A lysine juts from a helix of the addiction module toxin RelE, from unclassified Xanthomonadales, offering a binder both a long hydrocarbon stem and a charged tip. Nearby lie several leucines and an exposed strand edge.

The target sequence is: MRRLNLSRSAEKSLRRVPQKPQKQLAEKLLQLSIDPRPADSIKLADSDYFRVRVADYRIVYAFSTTTVEVLLVDHRDQVYRRLPR

The starting minibinder is: SKEAREALDVLVAATRRRLPKNPRQARKAIRALRRKARRDPALFARLLKPEPPPPGTRQLNILAVREGKDKFVFMVRPEEGTVEVLPSDDDDQ

In silico complex, binder last:
């Protein structure tokens, strides 16, 4: 089981997430600490970073044999909620 | 052991400061935490010990425990000495 280290930005973002999606994010982070390459992970081009989606959020991270380093926790743009213009 | 008991007491006290609003959920969360601690006391002694993280990062320890049909997630921040419990999902009873 890898240690989880969050960037200051990712940690602040996680604290601001509403409680229900925050739990989903926490559960995904726990999963990544055990297996950092789940089937739904995507390697980001030209980098050592990976991404997973959780509800309306994305987690950007890197990992080693001993750690998962969480760089970002971002809310997905809510483009589907826009009214047609 | 004494060390594990002390660590559990600190974790329970920290959790009591950030319990779910629902009193039934709050009691279940503490019961779940105590049961897990009895099964794995070494884990609990470690959860509150900060390890020096890389500069610019924060350590997060996550514990998931089932209590009946409920699943509780505890977010432990050793540098702050805080525990936040996330209540059972979808079942906001």
């Amino acid at each position: 089981m890898r240690r989880l280290n969050l960037s200051r930005s990712a940690e602040k973002s996680l604290r601001r997430v509403p409680q229900k999606p925050q739990k989903q994010l926490a559960e995904k982070l726990l999963q990544l600490s055990i297996d950092p390459r789940p089937a739904d992970s995507i390697k980001l081009a030209d980098s050592d970073y990976f991404r997973v989606r959780v509800a309306d959020y994305r987690i950007v991270y890197a990992f080693s044999t001993t750690t998962v380093e969480v760089l970002l926790v971002d809310h997905r743009d809510q483009v589907y909620r826009r009214l047609p213009r | 052991s004494k060390e594990a008991r002390e660590a559990l007491d600190v974790l329970v006290a920290a959790t009591r400061r950030r319990l779910p609003k629902n009193p039934r959920q709050a009691r279940k969360a503490i019961r779940a935490l105590r049961r897990k601690a009895r099964r794995d006391p070494a884990l609990f002694a470690r959860l509150l010990k900060p390890e020096p993280p890389p500069p610019g990062t924060r350590q997060l320890n996550i514990l998931a425990v089932r209590e009946g049909k409920d699943k509780f997630v505890f977010m432990v921040r050793p540098e702050e000495g805080t525990v936040e419990v996330l209540p059972s999902d979808d079942d906001d009873q």

That lysine is target Lys23. All structures and outcomes here are computed predictions, not laboratory measurements. Edits always concern binder residues, and each variant is compared with the incumbent, the best design so far.

## Variant 1

Leu60 pairs backbones with target Leu4 and rests on target Leu6, while Glu80 forms a salt bridge with target Arg15. Do Leu60→Glu and Glu80→Lys make the binder stick better?

Result: No, predicted binding is far worse. The variant cannot be placed reliably, but a charge among the target's leucines is a plausible cause.

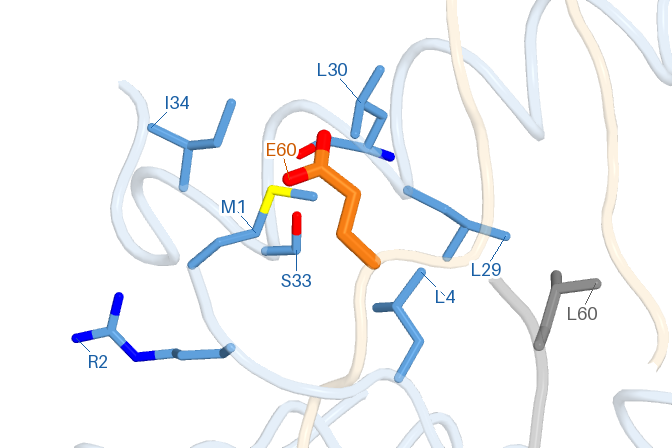
Leu60→Glu is overlaid on the earlier pose, old side chain gray and new orange, with target Leu4, Leu29 and Leu30 in blue. The close-ups each come from a single predicted structure, whose polar contacts are dashed; the discussion ignores those that don't recur across predictions.

## Variant 2

Pro54 grazes target Asn5 and Glu69, and Val73 lies against target Lys23 and Glu27. With Pro54→Arg and Val73→Tyr, is binding tightened or loosened?

Result: Seemingly neither, in the prediction. Arg54 bridges to target Glu69 and Tyr73 hydrogen-bonds to target Glu27, but binder Lys71 loses its salt bridge, perhaps cancelling the gains.

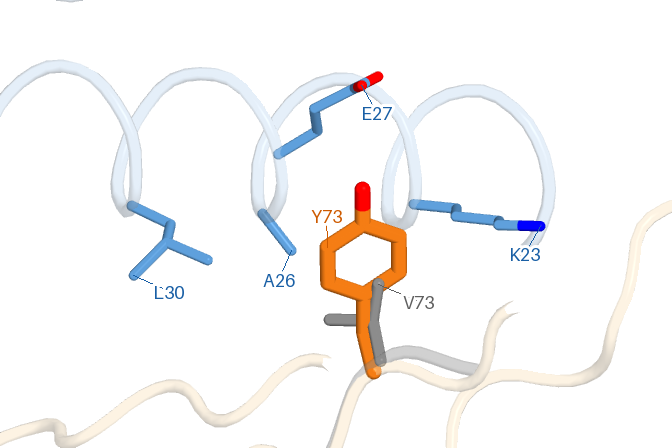
Val73→Tyr is shown with target Lys23 and Glu27.

## Variant 3

Gly56 pairs backbones with target Arg8, Glu80 bridges to target Arg15, and Glu84 brushes target Gln22. Do Gly56→Ser, Glu80→Gln and Glu84→Asp tighten or loosen the complex?

Result: They loosen the modelled complex. Ser56 keeps the backbone bond, Gln80 hydrogen-bonds to target Arg15, and Asp84 loses contact. The loop may prefer glycine's flexibility, though no edit is isolated.

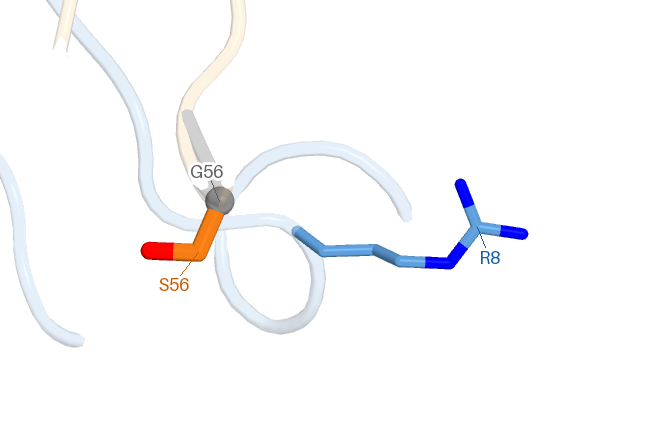
Gly56→Ser is shown with target Arg8.

## Variant 4

Ala64 skims target Leu30, while Arg77 bridges to target Glu11 but lies against the positive target Arg15. Should Ala64→Arg with Arg77→Tyr count as a gain of binding?

Result: Yes, it gains predicted binding and becomes the incumbent. Tyr77 rests on target Arg15, binder Arg58 takes over the bridge to target Glu11, and Arg64 makes only glancing contact. Relief of charge repulsion may contribute.

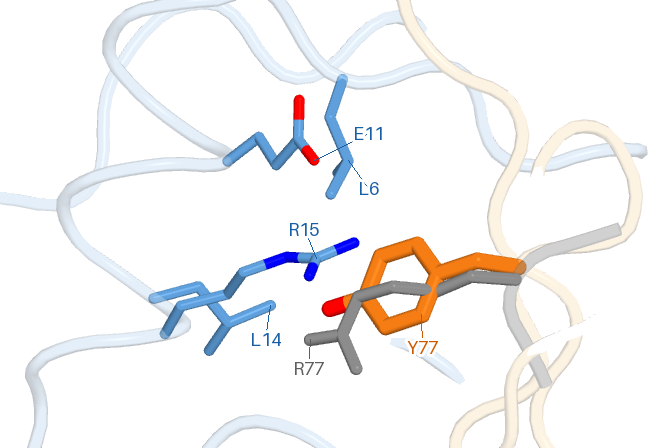
Arg77→Tyr is shown with target Glu11 and Arg15.

## Variant 5

Pro54 grazes the target, while Arg58 and Leu60 pair backbones with target Leu6 and Leu4, respectively. Should we expect improvement from Pro54→Tyr, Arg58→Asn and Leu60→Trp?

Result: No, expect a steep decline. No dependable pose emerges; changing two strand-pairing residues together may unsettle that edge.

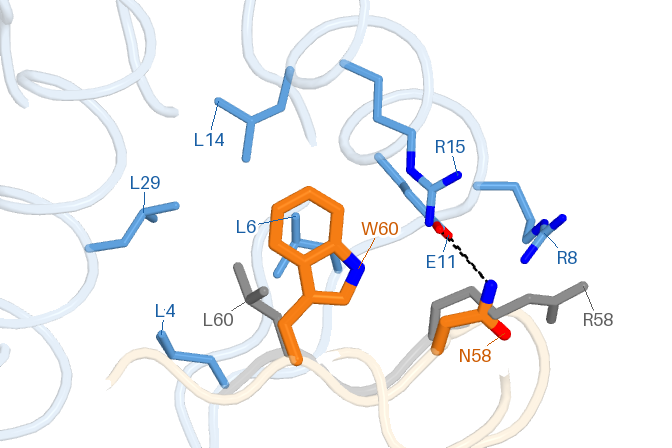
Arg58→Asn and Leu60→Trp are shown with target Leu4, Leu6 and Glu11.

## Variant 6

Gly56 holds the backbone of target Arg8, and Glu80 pairs with target Arg15. Do Gly56→Phe and Glu80→Ile improve the grip?

Result: No, computed binding is much worse. Both interactions give way to faint contact. A bulky ring may distort the loop where glycine fits.

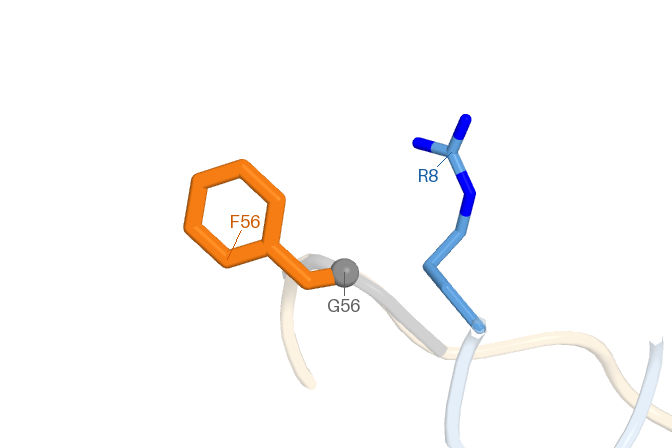
Gly56→Phe is shown with target Arg8.

## Variant 7

Leu60 contacts target Leu4 and Leu6, Lys71's backbone bonds to target Lys23, and Tyr77 leans on target Arg15. With Leu60→Trp, Lys71→Asp and Tyr77→Gly, is binding tightened or loosened?

Result: Loosened, by the look of the model. Trp60 reaches target Glu11 and Arg15, and Asp71 bridges to target Lys23 but nears the negative target Glu27. Lost packing at binder positions 57 and 77, plus binder Glu80's broken bridge, probably outweighs the gains.

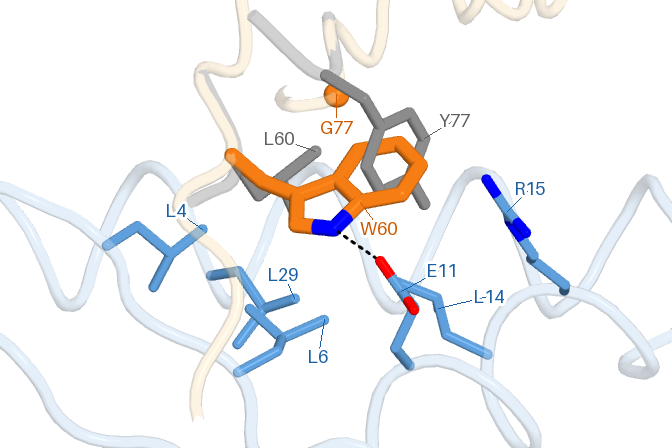
Leu60→Trp and Tyr77→Gly are shown with target Leu6, Glu11 and Arg15.

## Variant 8

Thr57 touches target Leu6; Met75 spans target Leu14, Gln22 and Ala26; Pro87 meets target Gln19 and Lys23. Do Thr57→Val, Met75→Asn and Pro87→Asp tighten or loosen the complex?

Result: They loosen the predicted complex. Val57 adds contact with target Asn5, but Asn75 and Asp87 scarcely reach the target. Short, polar asparagine likely cannot replace methionine's packing.

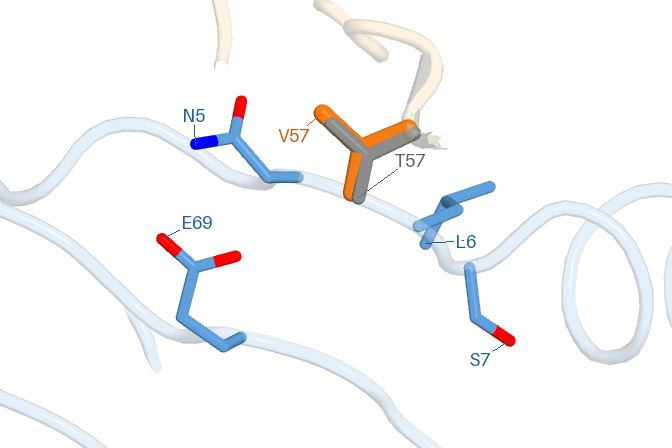
Thr57→Val is shown with target Asn5 and Leu6.

## Variant 9

Asp9 has no lasting target contact, Ile62 nestles among target Leu4, Ala26, Leu29 and Leu30, and Lys71 bonds to target Lys23. Do Asp9→Asn, Ile62→Val and Lys71→Thr gain binding?

Result: Yes, predicted binding rises, and all three carry forward. Asn9 stays off the interface, Val62 keeps only target Ala26 and Leu30, and Thr71 retains the backbone bond. These contacts do not explain the gain.

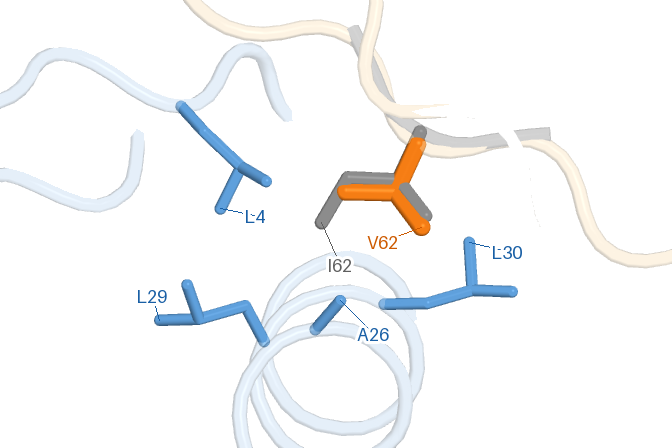
Ile62→Val is shown with target Leu4, Ala26, Leu29 and Leu30.

## Variant 10

Arg64 now bridges to target Glu27, and Leu86 covers target Gln22 and Lys23. Should Arg64→Ile and Leu86→Ala improve the binder?

Result: No, expect a large decline. Ile64 touches target Glu27 and Leu30 without a charge pair, and Ala86 loses target Gln22. Either loss could matter.

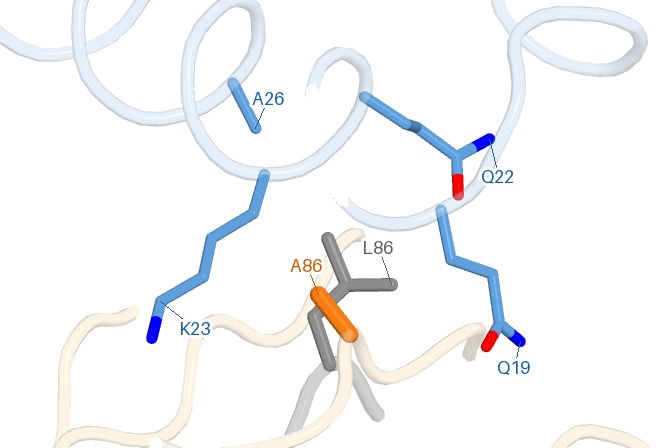
Leu86→Ala is shown with target Gln22 and Lys23.

## Variant 11

Leu43 just reaches target Met1, and Pro53 brushes target Asn5. Do Leu43→Ile and Pro53→Thr make the binder stick better?

Result: Yes, modelled binding improves, giving a new incumbent. Ile43 makes no stable target contact, while Thr53 settles against target Asn5, possibly extending the hold along the strand.

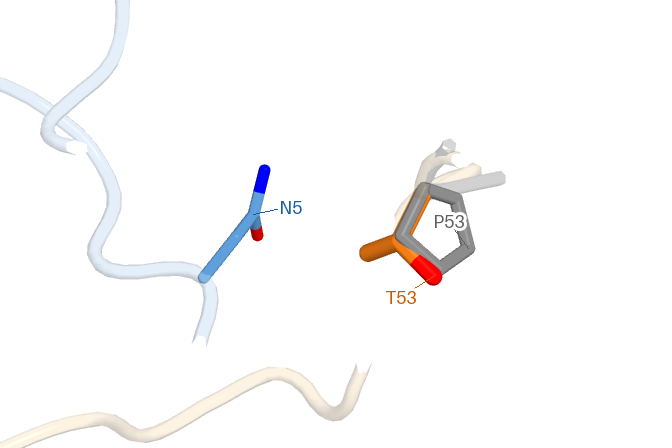
Pro53→Thr is shown with target Asn5.

## Variant 12

Val12 and Lys69 sit off the interface, and Tyr77 rests on target Arg15. With Val12→Ile, Lys69→Asp and Tyr77→Phe, is binding tightened or loosened?

Result: Seemingly neither, as computed. Phe77 keeps the same packing, suggesting that the hydroxyl is dispensable.

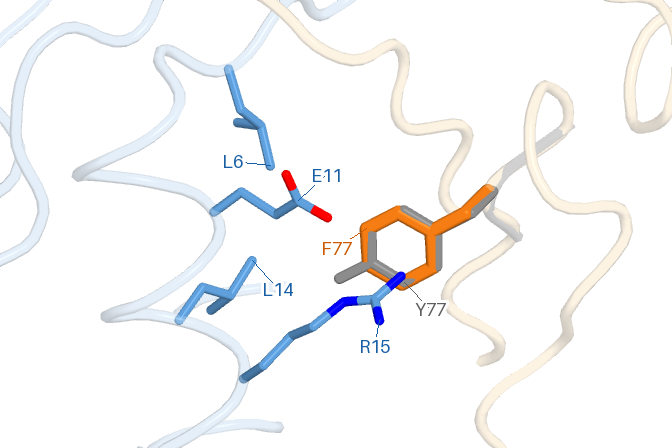
Tyr77→Phe is shown with target Leu14 and Arg15.

## Variant 13

The incumbent still has Tyr77 against target Arg15, and its Asp91 has no steady target partner. Do Tyr77→Phe and Asp91→Tyr tighten or loosen the complex?

Result: Neither; modelled binding is about the same. Phe77 again covers target Arg15, and Tyr91 stays unengaged.

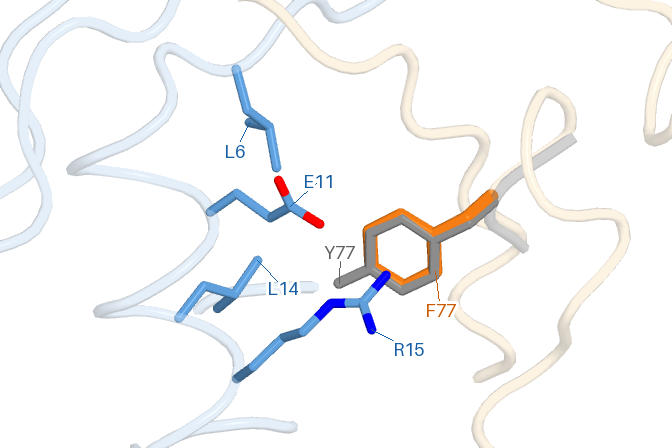
Tyr77→Phe is shown with target Glu11 and Arg15.

## Variant 14

Thr71 hydrogen-bonds to target Lys23, and Leu86 lies across target Gln22 and Lys23. Is Thr71→Ile with Leu86→Asn a gain-of-binding variant?

Result: No, the predicted effect is neutral. Ile71 trades a side-chain hydrogen bond for packing, while Asn86 makes the reverse trade at target Gln22. These long, polar target side chains apparently accept either.

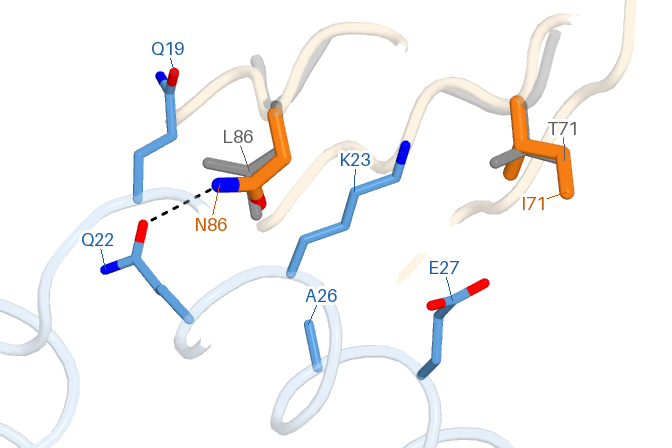
Leu86→Asn and Thr71→Ile are shown with target Gln22 and Lys23.

## Variant 15

Arg58 bridges to target Glu11, and Glu80 to target Arg15. If we introduce Arg58→His and Glu80→Gly, should the binder improve?

Result: No, expect no meaningful change. Both bridges vanish, but His58 keeps the backbone bond to target Leu6 and, with binder Tyr77, presses on target Glu11. These charge pairs seem expendable.

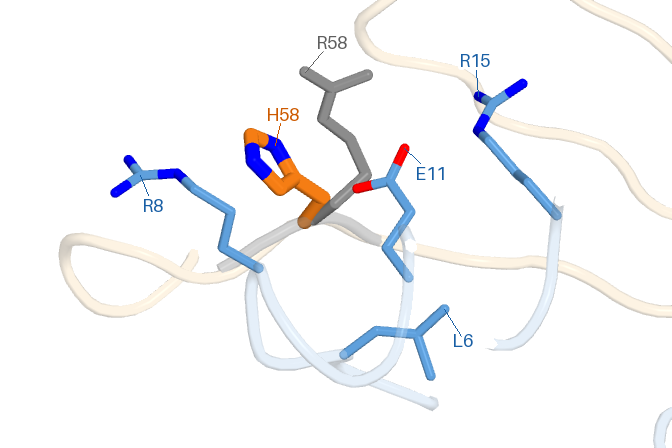
Arg58→His is shown with target Leu6 and Glu11.

## Variant 16

Glu80 sits between target Glu11 and Arg15, and Pro87 contacts target Gln19 and Lys23. Do Glu80→Lys and Pro87→His strengthen binding?

Result: No, predicted binding stays roughly level. Lys80 swaps partners, attracting target Glu11 and repelling target Arg15. His87 largely lets go, but binder Ser88 bonds to target Lys23, perhaps compensating.

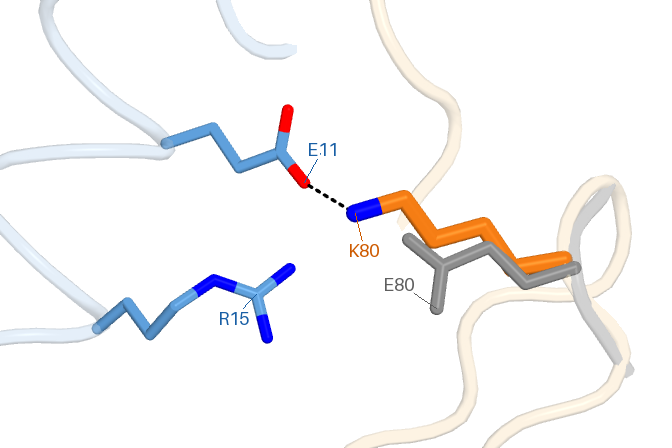
Glu80→Lys is shown with target Glu11 and Arg15.

## Variant 17

Neither Arg46 nor Phe72 consistently touches the target. With Arg46→Tyr and Phe72→His, is binding tightened or loosened?

Result: Greatly loosened, by the look of the prediction. Tyr46 gains target Met1 and Arg3, yet binder Thr53 loses its packing and binder Arg64 its bridge. Phe72 may support the binder's own fold.

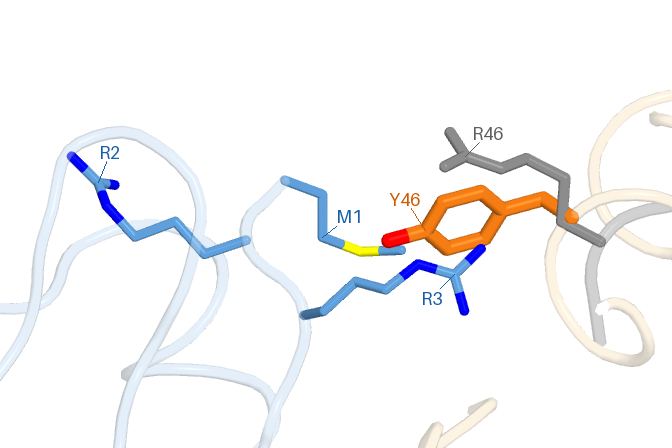
Arg46→Tyr is shown with target Met1, Arg2 and Arg3.

## Variant 18

Leu60 rests on target Leu4 and Leu6, while Phe72 stays off the interface. Do Leu60→Tyr and Phe72→Val tighten or loosen the complex?

Result: They loosen the computed complex, although Tyr60 adds target Leu14 and Leu29. Contacts alone do not explain this; crowding or a weakened binder core might.

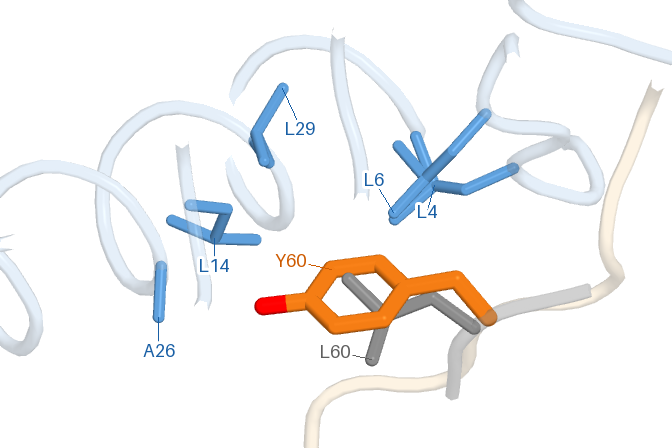
Leu60→Tyr is shown with target Leu4, Leu6, Leu14 and Leu29.

## Variant 19

Pro54 skims target Asn5 and Glu69, and Val73 contacts target Lys23 and Glu27. Does Pro54→Asn with Val73→Gln gain binding?

Result: No, it loses predicted binding. Gln73 hydrogen-bonds to both its partners, but binder positions 53, 54, 56 and 57 lose contacts, suggesting that the loop shifts away.

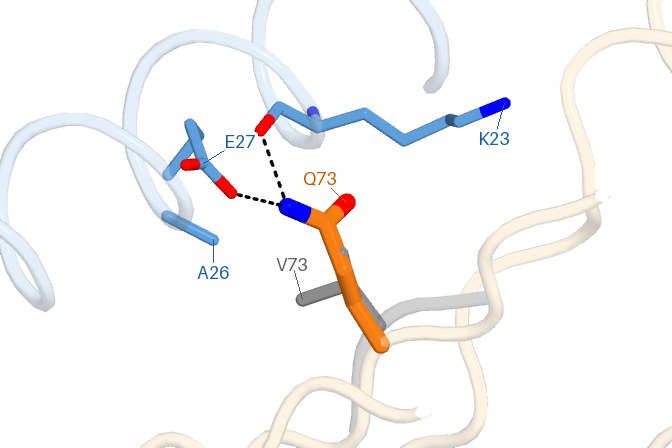
Val73→Gln is shown with target Lys23 and Glu27.

## What the target asks of a binder

The best design is variant 11, predicted to bind far better than the start. It carries Asp9→Asn, Leu43→Ile, Pro53→Thr, Ile62→Val, Ala64→Arg, Lys71→Thr and Arg77→Tyr.

Its sequence is: SKEAREALNVLVAATRRRLPKNPRQARKAIRALRRKARRDPAIFARLLKPEPTPPGTRQLNVLRVREGKDTFVFMVYPEEGTVEVLPSDDDDQ

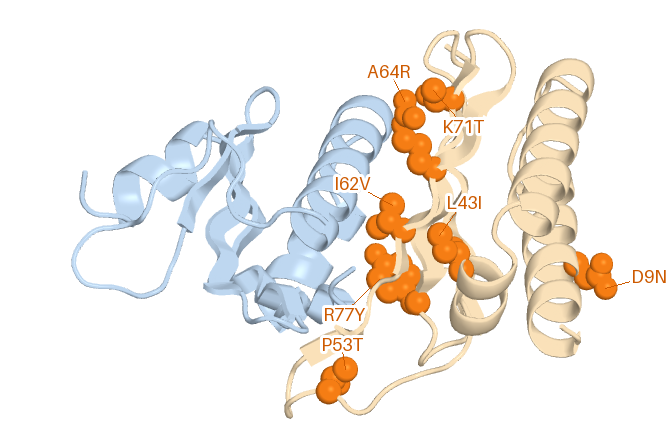
The final complex shows the target pale blue, the binder pale orange and the changed side chains as orange spheres.

Because edits come in groups, individual preferences remain inferences. Along the target's strand, the predictions favor backbone pairing through binder Gly56, position 58 and Leu60, with binder Glu51 meeting target Arg3 and binder Thr53 meeting target Asn5.

Against the target's helical face, they favor hydrophobic Val62, Val73 and Met75 on the binder, Arg64 opposite target Glu27, and an uncharged aromatic ring at 77 against target Arg15. Binder positions 71, 86 and 87 surround target Lys23 and tolerate some variety, as does position 80 near target Arg15.

The predictions disfavor binders that replace Gly56, put charge or a large ring at 60, strip packing from 75 or 77, or disturb Phe72, even when new contacts appear elsewhere.